The target is a DUF3892 domain-containing protein from Oenococcus.

Target sequence: MSKWADYLIYAVHYADEPYRKHIAEVHAHKDSGEKVDAEVYSFSKDKVVHDIENANPKITFCTIYHRDGKWYQGEQVIVEMINWEQFIKTERDGTKTDNLGNLPTY

Starting nanobody, numbered sequentially along the chain: QVQLQESGGGLVQPGGSLRLSCAASGFTISTAIMSWVRQAPGEGREWVSSIVPLGTVRYYADSVKGRFTIARDNVKNTLYLLMDSLKSDDTAVYYCARLYIYDEYSSWGQGTQVTVSS

Predicted complex (target, then binder):
């Protein structure tokens, strides 16, 4: 079974509670291809954008969500640029909003 | 090196209570996803409960909701499972584990036996 992504995002911290349109940072686990690193990595939004857009070799992020004792692959995280600003999303929607779905917040 | 050591199991009557402990070394428990998993004789492993890092989000299997509580003491670097209203179906070896993704755990304890019988 191939890994889902290099980093598995399971929680988000919004910069703008209660509006939840702008993500400040995420919590993720690293998957090396052999096993998932148990330690939490805290990445700023800017770090996630940089890794997706600029890393060589390519660095991938996906969301994961928990149900009934298991973790499921969510969606690939992409960067959408709108009016010179970059947003992290699981699908392009043309909005000036970070949107990784309904992940737990911290 | 990472080590997990469960304790607190024993023999208890139906309706009784137990507190399981999992002492962790080699990592900081508050920064990891921690789980309790149990295995009854002749059965596969069954997930019981998880706690995510740094926050207070807790997950429970339907079979234990309302009866079991997962907790963490960051000062002692110890994970707990508080079990109330125990039933015979709760009889199992209980393991604490770090991270449960792809149906795999990154680290695993030795287990502590819980036996519920009259």
């Amino acid at each position: 079974m191939s890994k889902w992504a290099d980093y598995l995002i399971y929680a988000v911290h919004y910069a703008d509670e209660p509006y939840r349109k702008h993500i400040a940072e995420v919590h993720a686990h690293k998957d090396s291809g052999e096993k998932v690193d148990a330690e939490v990595y805290s990445f700023s939004k800017d770090k996630v954008v940089h890794d997706i857009e600029n890393a060589n070799p390519k660095i991938t992020f996906c969301t994961i969500y928990h149900r009934d004792g298991k973790w499921y692959q969510g969606e690939q995280v992409i960067v959408e640029m709108i009016n010179w600003e970059q947003f992290i999303k699981t699908e392009r929607d043309g909005t000036k909003t970070d949107n990784l779905g309904n992940l737990p917040t911290y | 090196q990472v080590q997990l050591q469960e304790s607190g199991g024993g023999l208890v009557q139906p309706g009784g209570s137990l507190r399981l402990s999992c002492a962790a070394s080699g990592f900081t428990i508050s920064t990891a996803i921690m789980s309790w998993v149990r295995q009854a004789p002749g059965e596969g492993r069954e997930w019981v409960s998880s706690i995510v890092p740094l926050g207070t989000v807790r997950y429970y299997a339907d079979s234990v909701k309302g009866r079991f509580t997962i907790a963490r003491d960051n000062v002692k670097n110890t994970l707990y499972l508080l079990m109330d209203s125990l039933k015979s179906d709760d009889t199992a070896v209980y393991y604490c584990a770090r991270l449960y993704i792809y149906d795999e755990y990154s680290s695993w304890g030795q287990g502590t036996q819980v036996t519920v019988s009259s």

All structures and binding effects described here are computed, and none has been measured.

## Variant 1: Y59R

Binder Y59, in CDR2, rests against target H66, and the edit exchanges its ring for a long, positively charged side chain. The variant ranks worse than the starting design, which remains the incumbent. The model cannot place this variant with confidence, so there are no new contacts to interpret. Arginine may be a poor substitute for an aromatic ring beside the histidine.

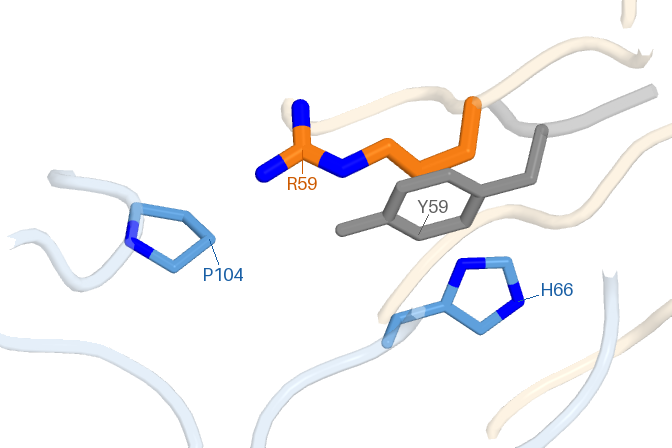
Y59R with target H66 and P104, showing the old side chain in gray, the new one in orange and target residues in blue. Dashes in these pictures mark polar contacts in a single prediction; some don't hold up in repeat predictions, and the text doesn't count them.

## Variant 2: V52I

In CDR2, binder V52 lies against target Y10, and isoleucine lengthens it by one carbon. By the score, the variant is level with the incumbent, and valine stays. I52 meets the same tyrosine and nothing else, which suggests that a little more hydrocarbon finds no useful surface here.

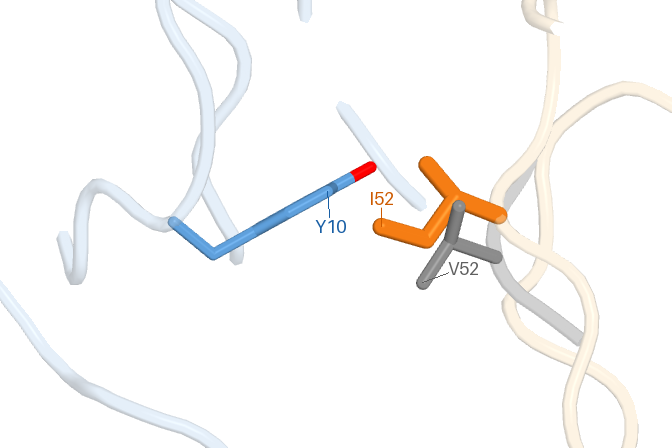
V52I beside target Y10.

## Variant 3: D103N

Binder D103, in CDR3, only grazes target K70. Asparagine keeps its size while turning the carboxylate into a neutral amide. This variant is more likely to bind, by the model, and becomes the incumbent.

N103 settles against target K70 and hydrogen bonds to the backbone of target W71, while binder Y102 gains contact with target E34. An amide can donate as well as accept hydrogen bonds, and the likely benefit is that a loosely engaged residue now has a definite polar partner.

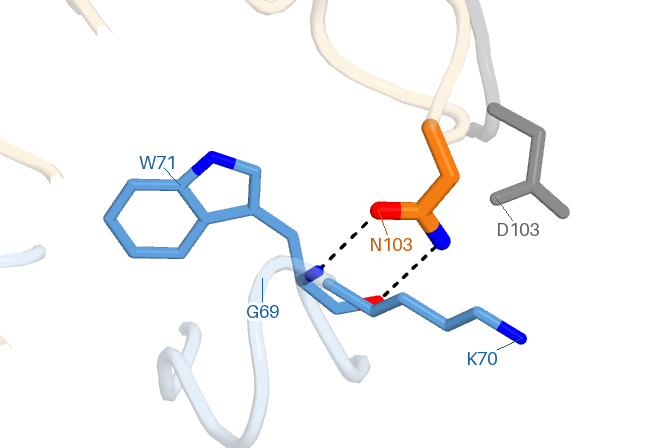
D103N with target G69, K70 and W71.

## Variant 4: L99E

In the incumbent, binder L99 of CDR3 leans on target W71. The edit replaces this hydrophobic side chain with an acidic one. It is computed to be favorable, making L99E/D103N the incumbent.

E99 makes only glancing contact with the tryptophan in this model, and binder Y102 loses its contact with target E34. These changes do not explain the gain.

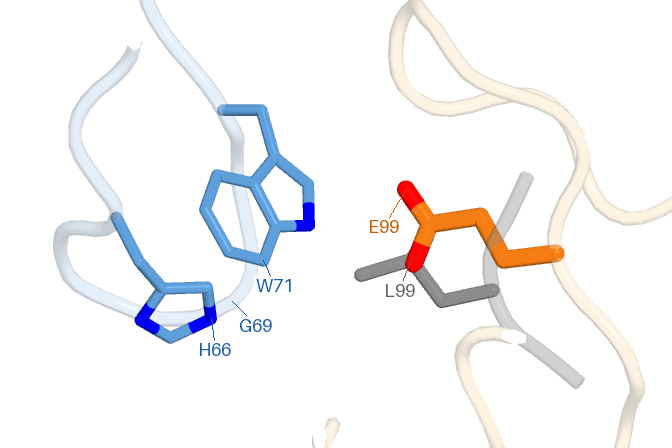
L99E with target H66, G69 and W71.

## Variant 5: Y100T

The ring of binder Y100, in CDR3, lies along target loop residues K35 and V36. Substituting the much smaller threonine is predicted to be tolerated, with no advantage, so the incumbent stands.

T100 retains only the contact with target V36. Binder E104 loses its packing and salt bridge with target K35, while binder S106 gains a hydrogen bond to target D37. The losses and the gain may roughly cancel.

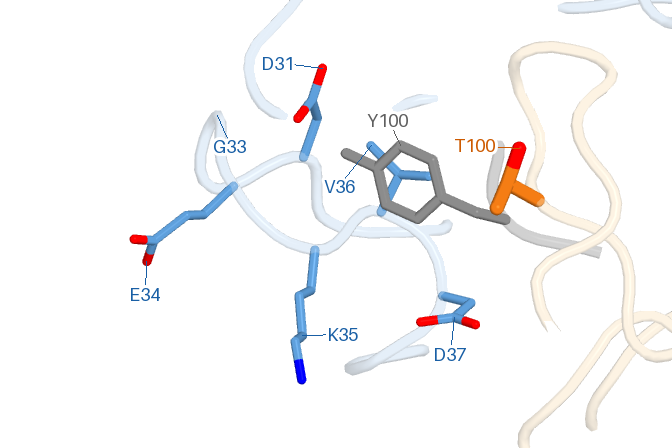
Y100T with target D31, G33, E34, K35, V36 and D37.

## Variant 6: I101L

Binder I101, in CDR3, contacts the target's strand residues L8 and H29. Leucine has the same volume but branches farther from the backbone. The variant ranks about the same as the incumbent and is not carried forward. L101 keeps those partners and also reaches target A38, so either hydrophobic shape appears to fit this patch.

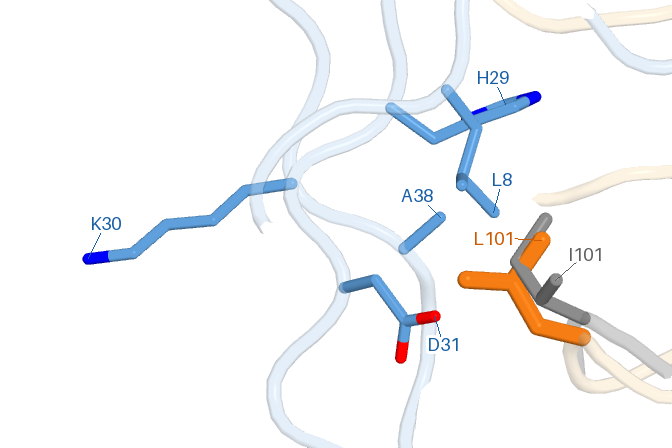
I101L among target L8, H29, K30, D31 and A38.

## Variant 7: N103E

Binder N103 touches target K70 and W71 and hydrogen bonds to the W71 backbone. Glutamate makes this CDR3 side chain longer and negatively charged. The edit is computed to be neutral, and asparagine is retained.

E103 gives up those contacts for a salt bridge with target K35. Binder E104 moves from that lysine to target K70, and binder I101 and Y102 pick up target V36. Negative charge alone was therefore probably not the drawback of the original aspartate. The position seems to benefit from a firm polar contact, which asparagine and glutamate find in different places.

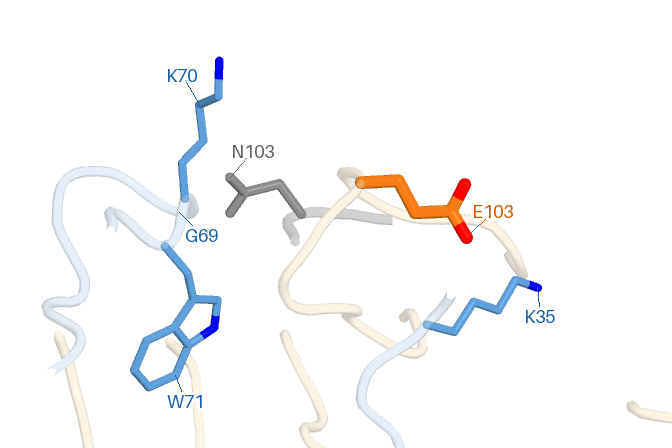
N103E with target K35, G69, K70 and W71.

## Variant 8: V52D

Binder V52 sits against the rings of target Y10 and W71 in the incumbent. Aspartate puts a carboxylate of similar size at this CDR2 position. The variant is superior by the score, and V52D/L99E/D103N becomes the incumbent.

D52 stays against target Y10 and now hydrogen bonds to it. Nearby, binder T56 gains a hydrogen bond to target H27, and binder V57 comes into contact with target Y10. In exchange, the backbone of binder P53 loses its hydrogen bond to that tyrosine, and binder L54 leaves target Y41. A tyrosine hydroxyl is a good donor to a carboxylate, so the gain plausibly comes from an interaction that neither valine nor isoleucine can offer through its side chain.

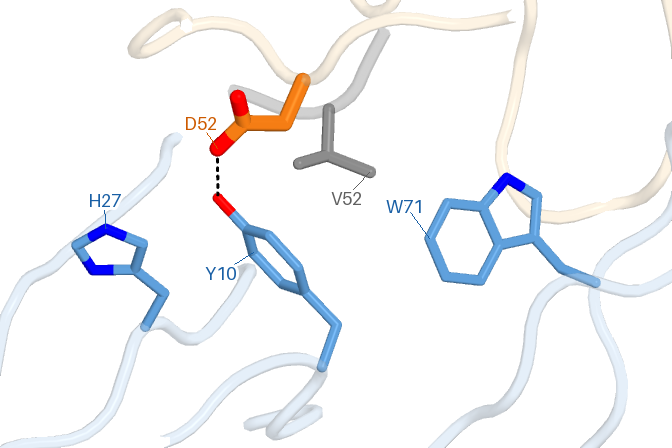
V52D with target Y10, H27 and W71.

## Variant 9: E104L

Binder E104, in CDR3, lies against target K35 and forms a salt bridge with it. Leucine removes the charge. The variant is about as likely to bind as the incumbent, by the model, and is set aside. L104 has no consistent contact with the target. The salt bridge apparently contributes little, as is common for charge pairs that water can reach.

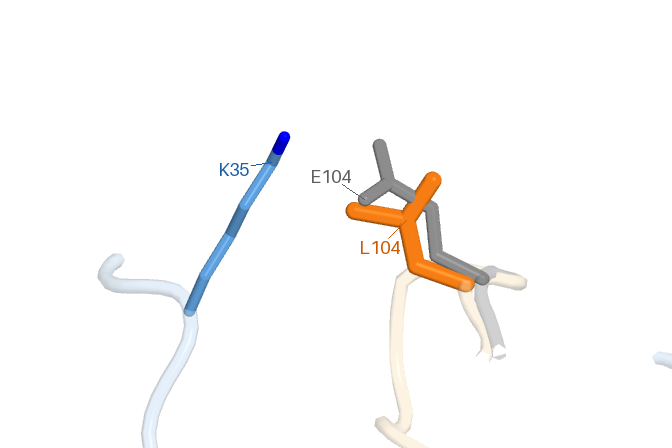
E104L beside target K35.

## Variant 10: R98H

Near the start of CDR3, binder R98 forms a salt bridge with target D37. Histidine is shorter and mostly uncharged at neutral pH. The ranking is essentially unchanged, and arginine stays.

H98 finds no lasting partner on the target. Binder I101 and Y102 gain contact with target V36 as binder Y100 loses it, and Y102 also leaves target M1. Either this salt bridge is worth little or the rearranged loop makes up for it.

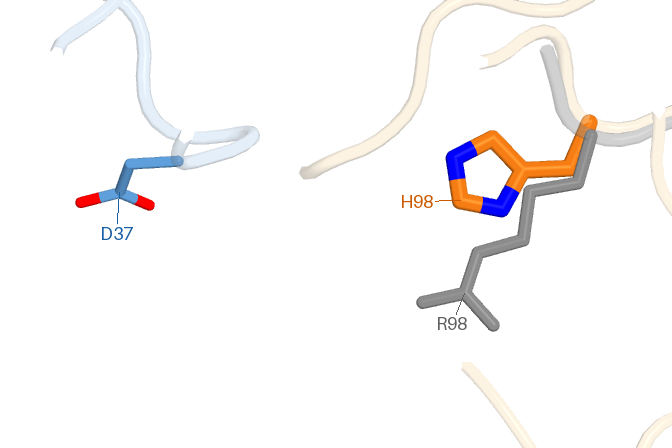
R98H beside target D37.

## Variant 11: Y59N

In the incumbent, binder Y59 spans target H66, W71 and P104. The edit replaces this CDR2 ring with a small amide. It is predicted to be damaging and is not kept.

N59 reaches only target H66. In CDR3, binder R98 loses its salt bridge with target D37, and binder Y100 leaves target V36 and D37, although binder I101 and Y102 gain contact with V36. The likely cause is that asparagine cannot cover the surface that the ring does.

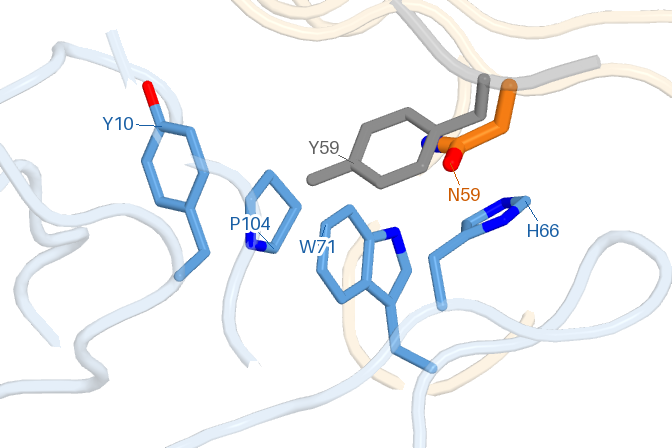
Y59N with target Y10, H66, W71 and P104.

## Variant 12: Y100W

Binder Y100 now runs along target K35, V36 and D37, and tryptophan enlarges this CDR3 ring. The variant is neither superior nor inferior by the score, so tyrosine remains. W100 touches the same residues, while binder I101 loses contact with target W4. With threonine also tolerated, side-chain size seems to matter little against this target loop.

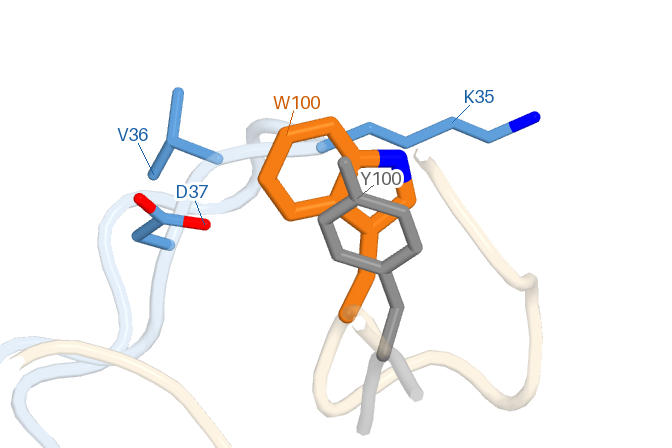
Y100W along target K35, V36 and D37.

## Variant 13: P53H

Binder P53, in CDR2, nestles against the target's strand residues H29 and V40. Histidine is larger, more polar and less restrictive of the backbone. By the model, this variant is less likely to bind, and the incumbent is unchanged.

H53 keeps target V40 and hydrogen bonds to the backbone of target A38, but no longer touches target H29. The new bond probably fails to repay the loss of proline's compact fit, or of the stiffness it gives the loop.

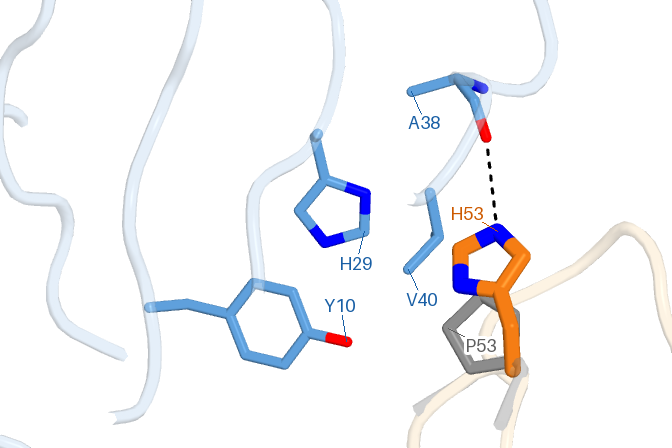
P53H with target Y10, H29, A38 and V40.

## Variant 14: D52G

Binder D52 both touches target Y10 and hydrogen bonds to it. Glycine removes this CDR2 side chain altogether. The variant ranks far worse, and aspartate is retained.

G52 makes no stable contact with the target. Binder T56 gains packing against target H27 and Y106, and binder I101 against target V36, without making up the loss. Taken together, the edits at position 52 suggest that filling the space beside target Y10 matters greatly and that a hydrogen bond adds to it. Glycine may also loosen the loop.

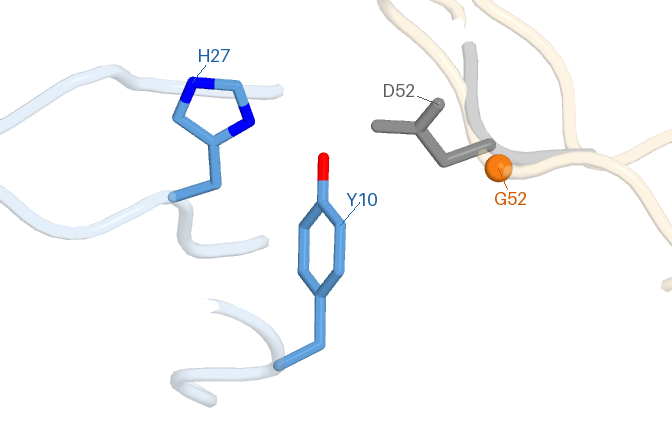
D52G with target Y10 and H27.

## Variant 15: Y59L

This edit puts leucine, hydrophobic but not aromatic, where binder Y59 of CDR2 meets target H66, W71 and P104. It is computed to be unfavorable, and tyrosine stays.

L59 holds target H66 and P104 but misses W71, and binder I101 loses target W4. Since arginine and asparagine also fall short, the site probably prefers a broad, flat ring, and hydrophobicity alone seems insufficient. These edits do not separate the role of the ring from that of its hydroxyl.

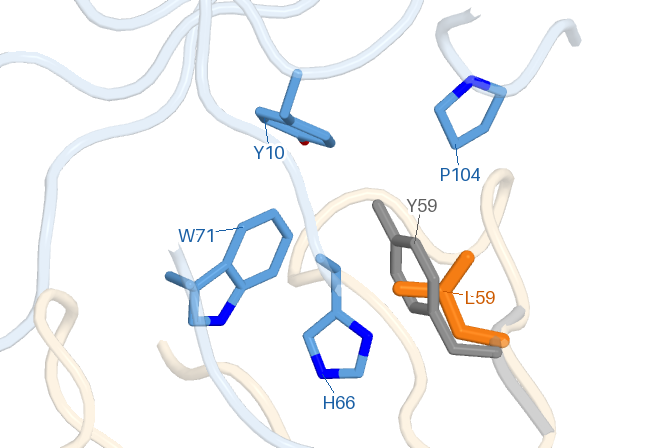
Y59L with target Y10, H66, W71 and P104.

## Variant 16: Y102D

Binder Y102, in CDR3, contacts target M1, W4, D31 and G33, and hydrogen bonds to D31. Aspartate replaces the ring with a short acidic side chain. The edit is predicted to be tolerated but brings no gain, so it is not adopted.

D102 trades those contacts for a salt bridge with target K35, and binder I101 loses target W4. The new charge pair may compensate, or the tyrosine's contacts with the target's terminus and loop may be worth less than their extent suggests.

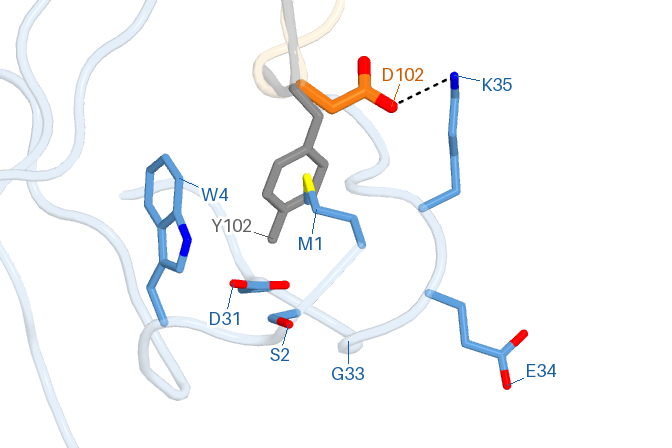
Y102D with target M1, S2, W4, D31, G33, E34 and K35.

## The resulting design

The best design overall is V52D/L99E/D103N, which ranks far better than the start and has a confidently predicted interface.

Final sequence: QVQLQESGGGLVQPGGSLRLSCAASGFTISTAIMSWVRQAPGEGREWVSSIDPLGTVRYYADSVKGRFTIARDNVKNTLYLLMDSLKSDDTAVYYCAREYIYNEYSSWGQGTQVTVSS

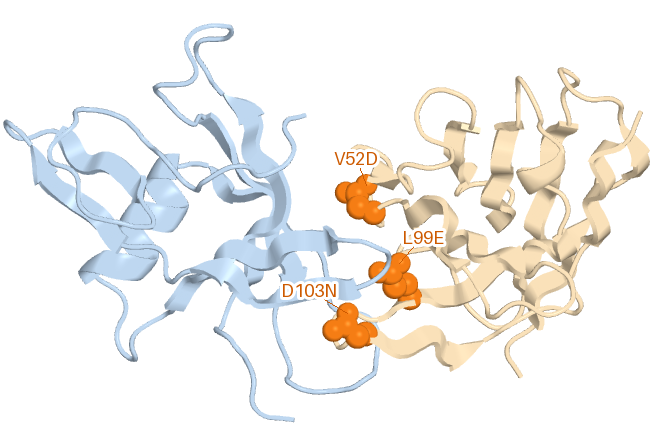
The whole final complex, with the target in pale blue, the binder in pale orange and the side chains of V52D/L99E/D103N as orange spheres.

The predictions are most demanding in CDR2, which meets the target around Y10, H27, H29, V40, H66 and W71. They favor aspartate at binder position 52 to pack against and hydrogen bond with target Y10, proline at 53 against target H29 and V40, and tyrosine at 59 across target H66, W71 and P104. Binder I33, W47, L54, T56 and V57 also make contact, but no variant tests them.

In CDR3, the predictions favor glutamate over leucine at binder position 99. In the final model it hydrogen bonds to target H66 and W71, a possible reason for its benefit, although those bonds are not seen when the edit is first made. At binder position 103 they favor a side chain that reaches a polar partner, either asparagine to the backbone of target W71 or glutamate to target K35. Binder position 101 accepts isoleucine or leucine against target L8 and H29. Positions 98, 100, 102 and 104 of the binder each tolerate the individual edits tried, even when a salt bridge or a ring is lost.

What the predictions argue against lies in the binder's CDR2: replacing the ring at 59 with a charged, small polar or aliphatic side chain, exchanging the proline at 53 for histidine and, above all, removing the side chain at 52.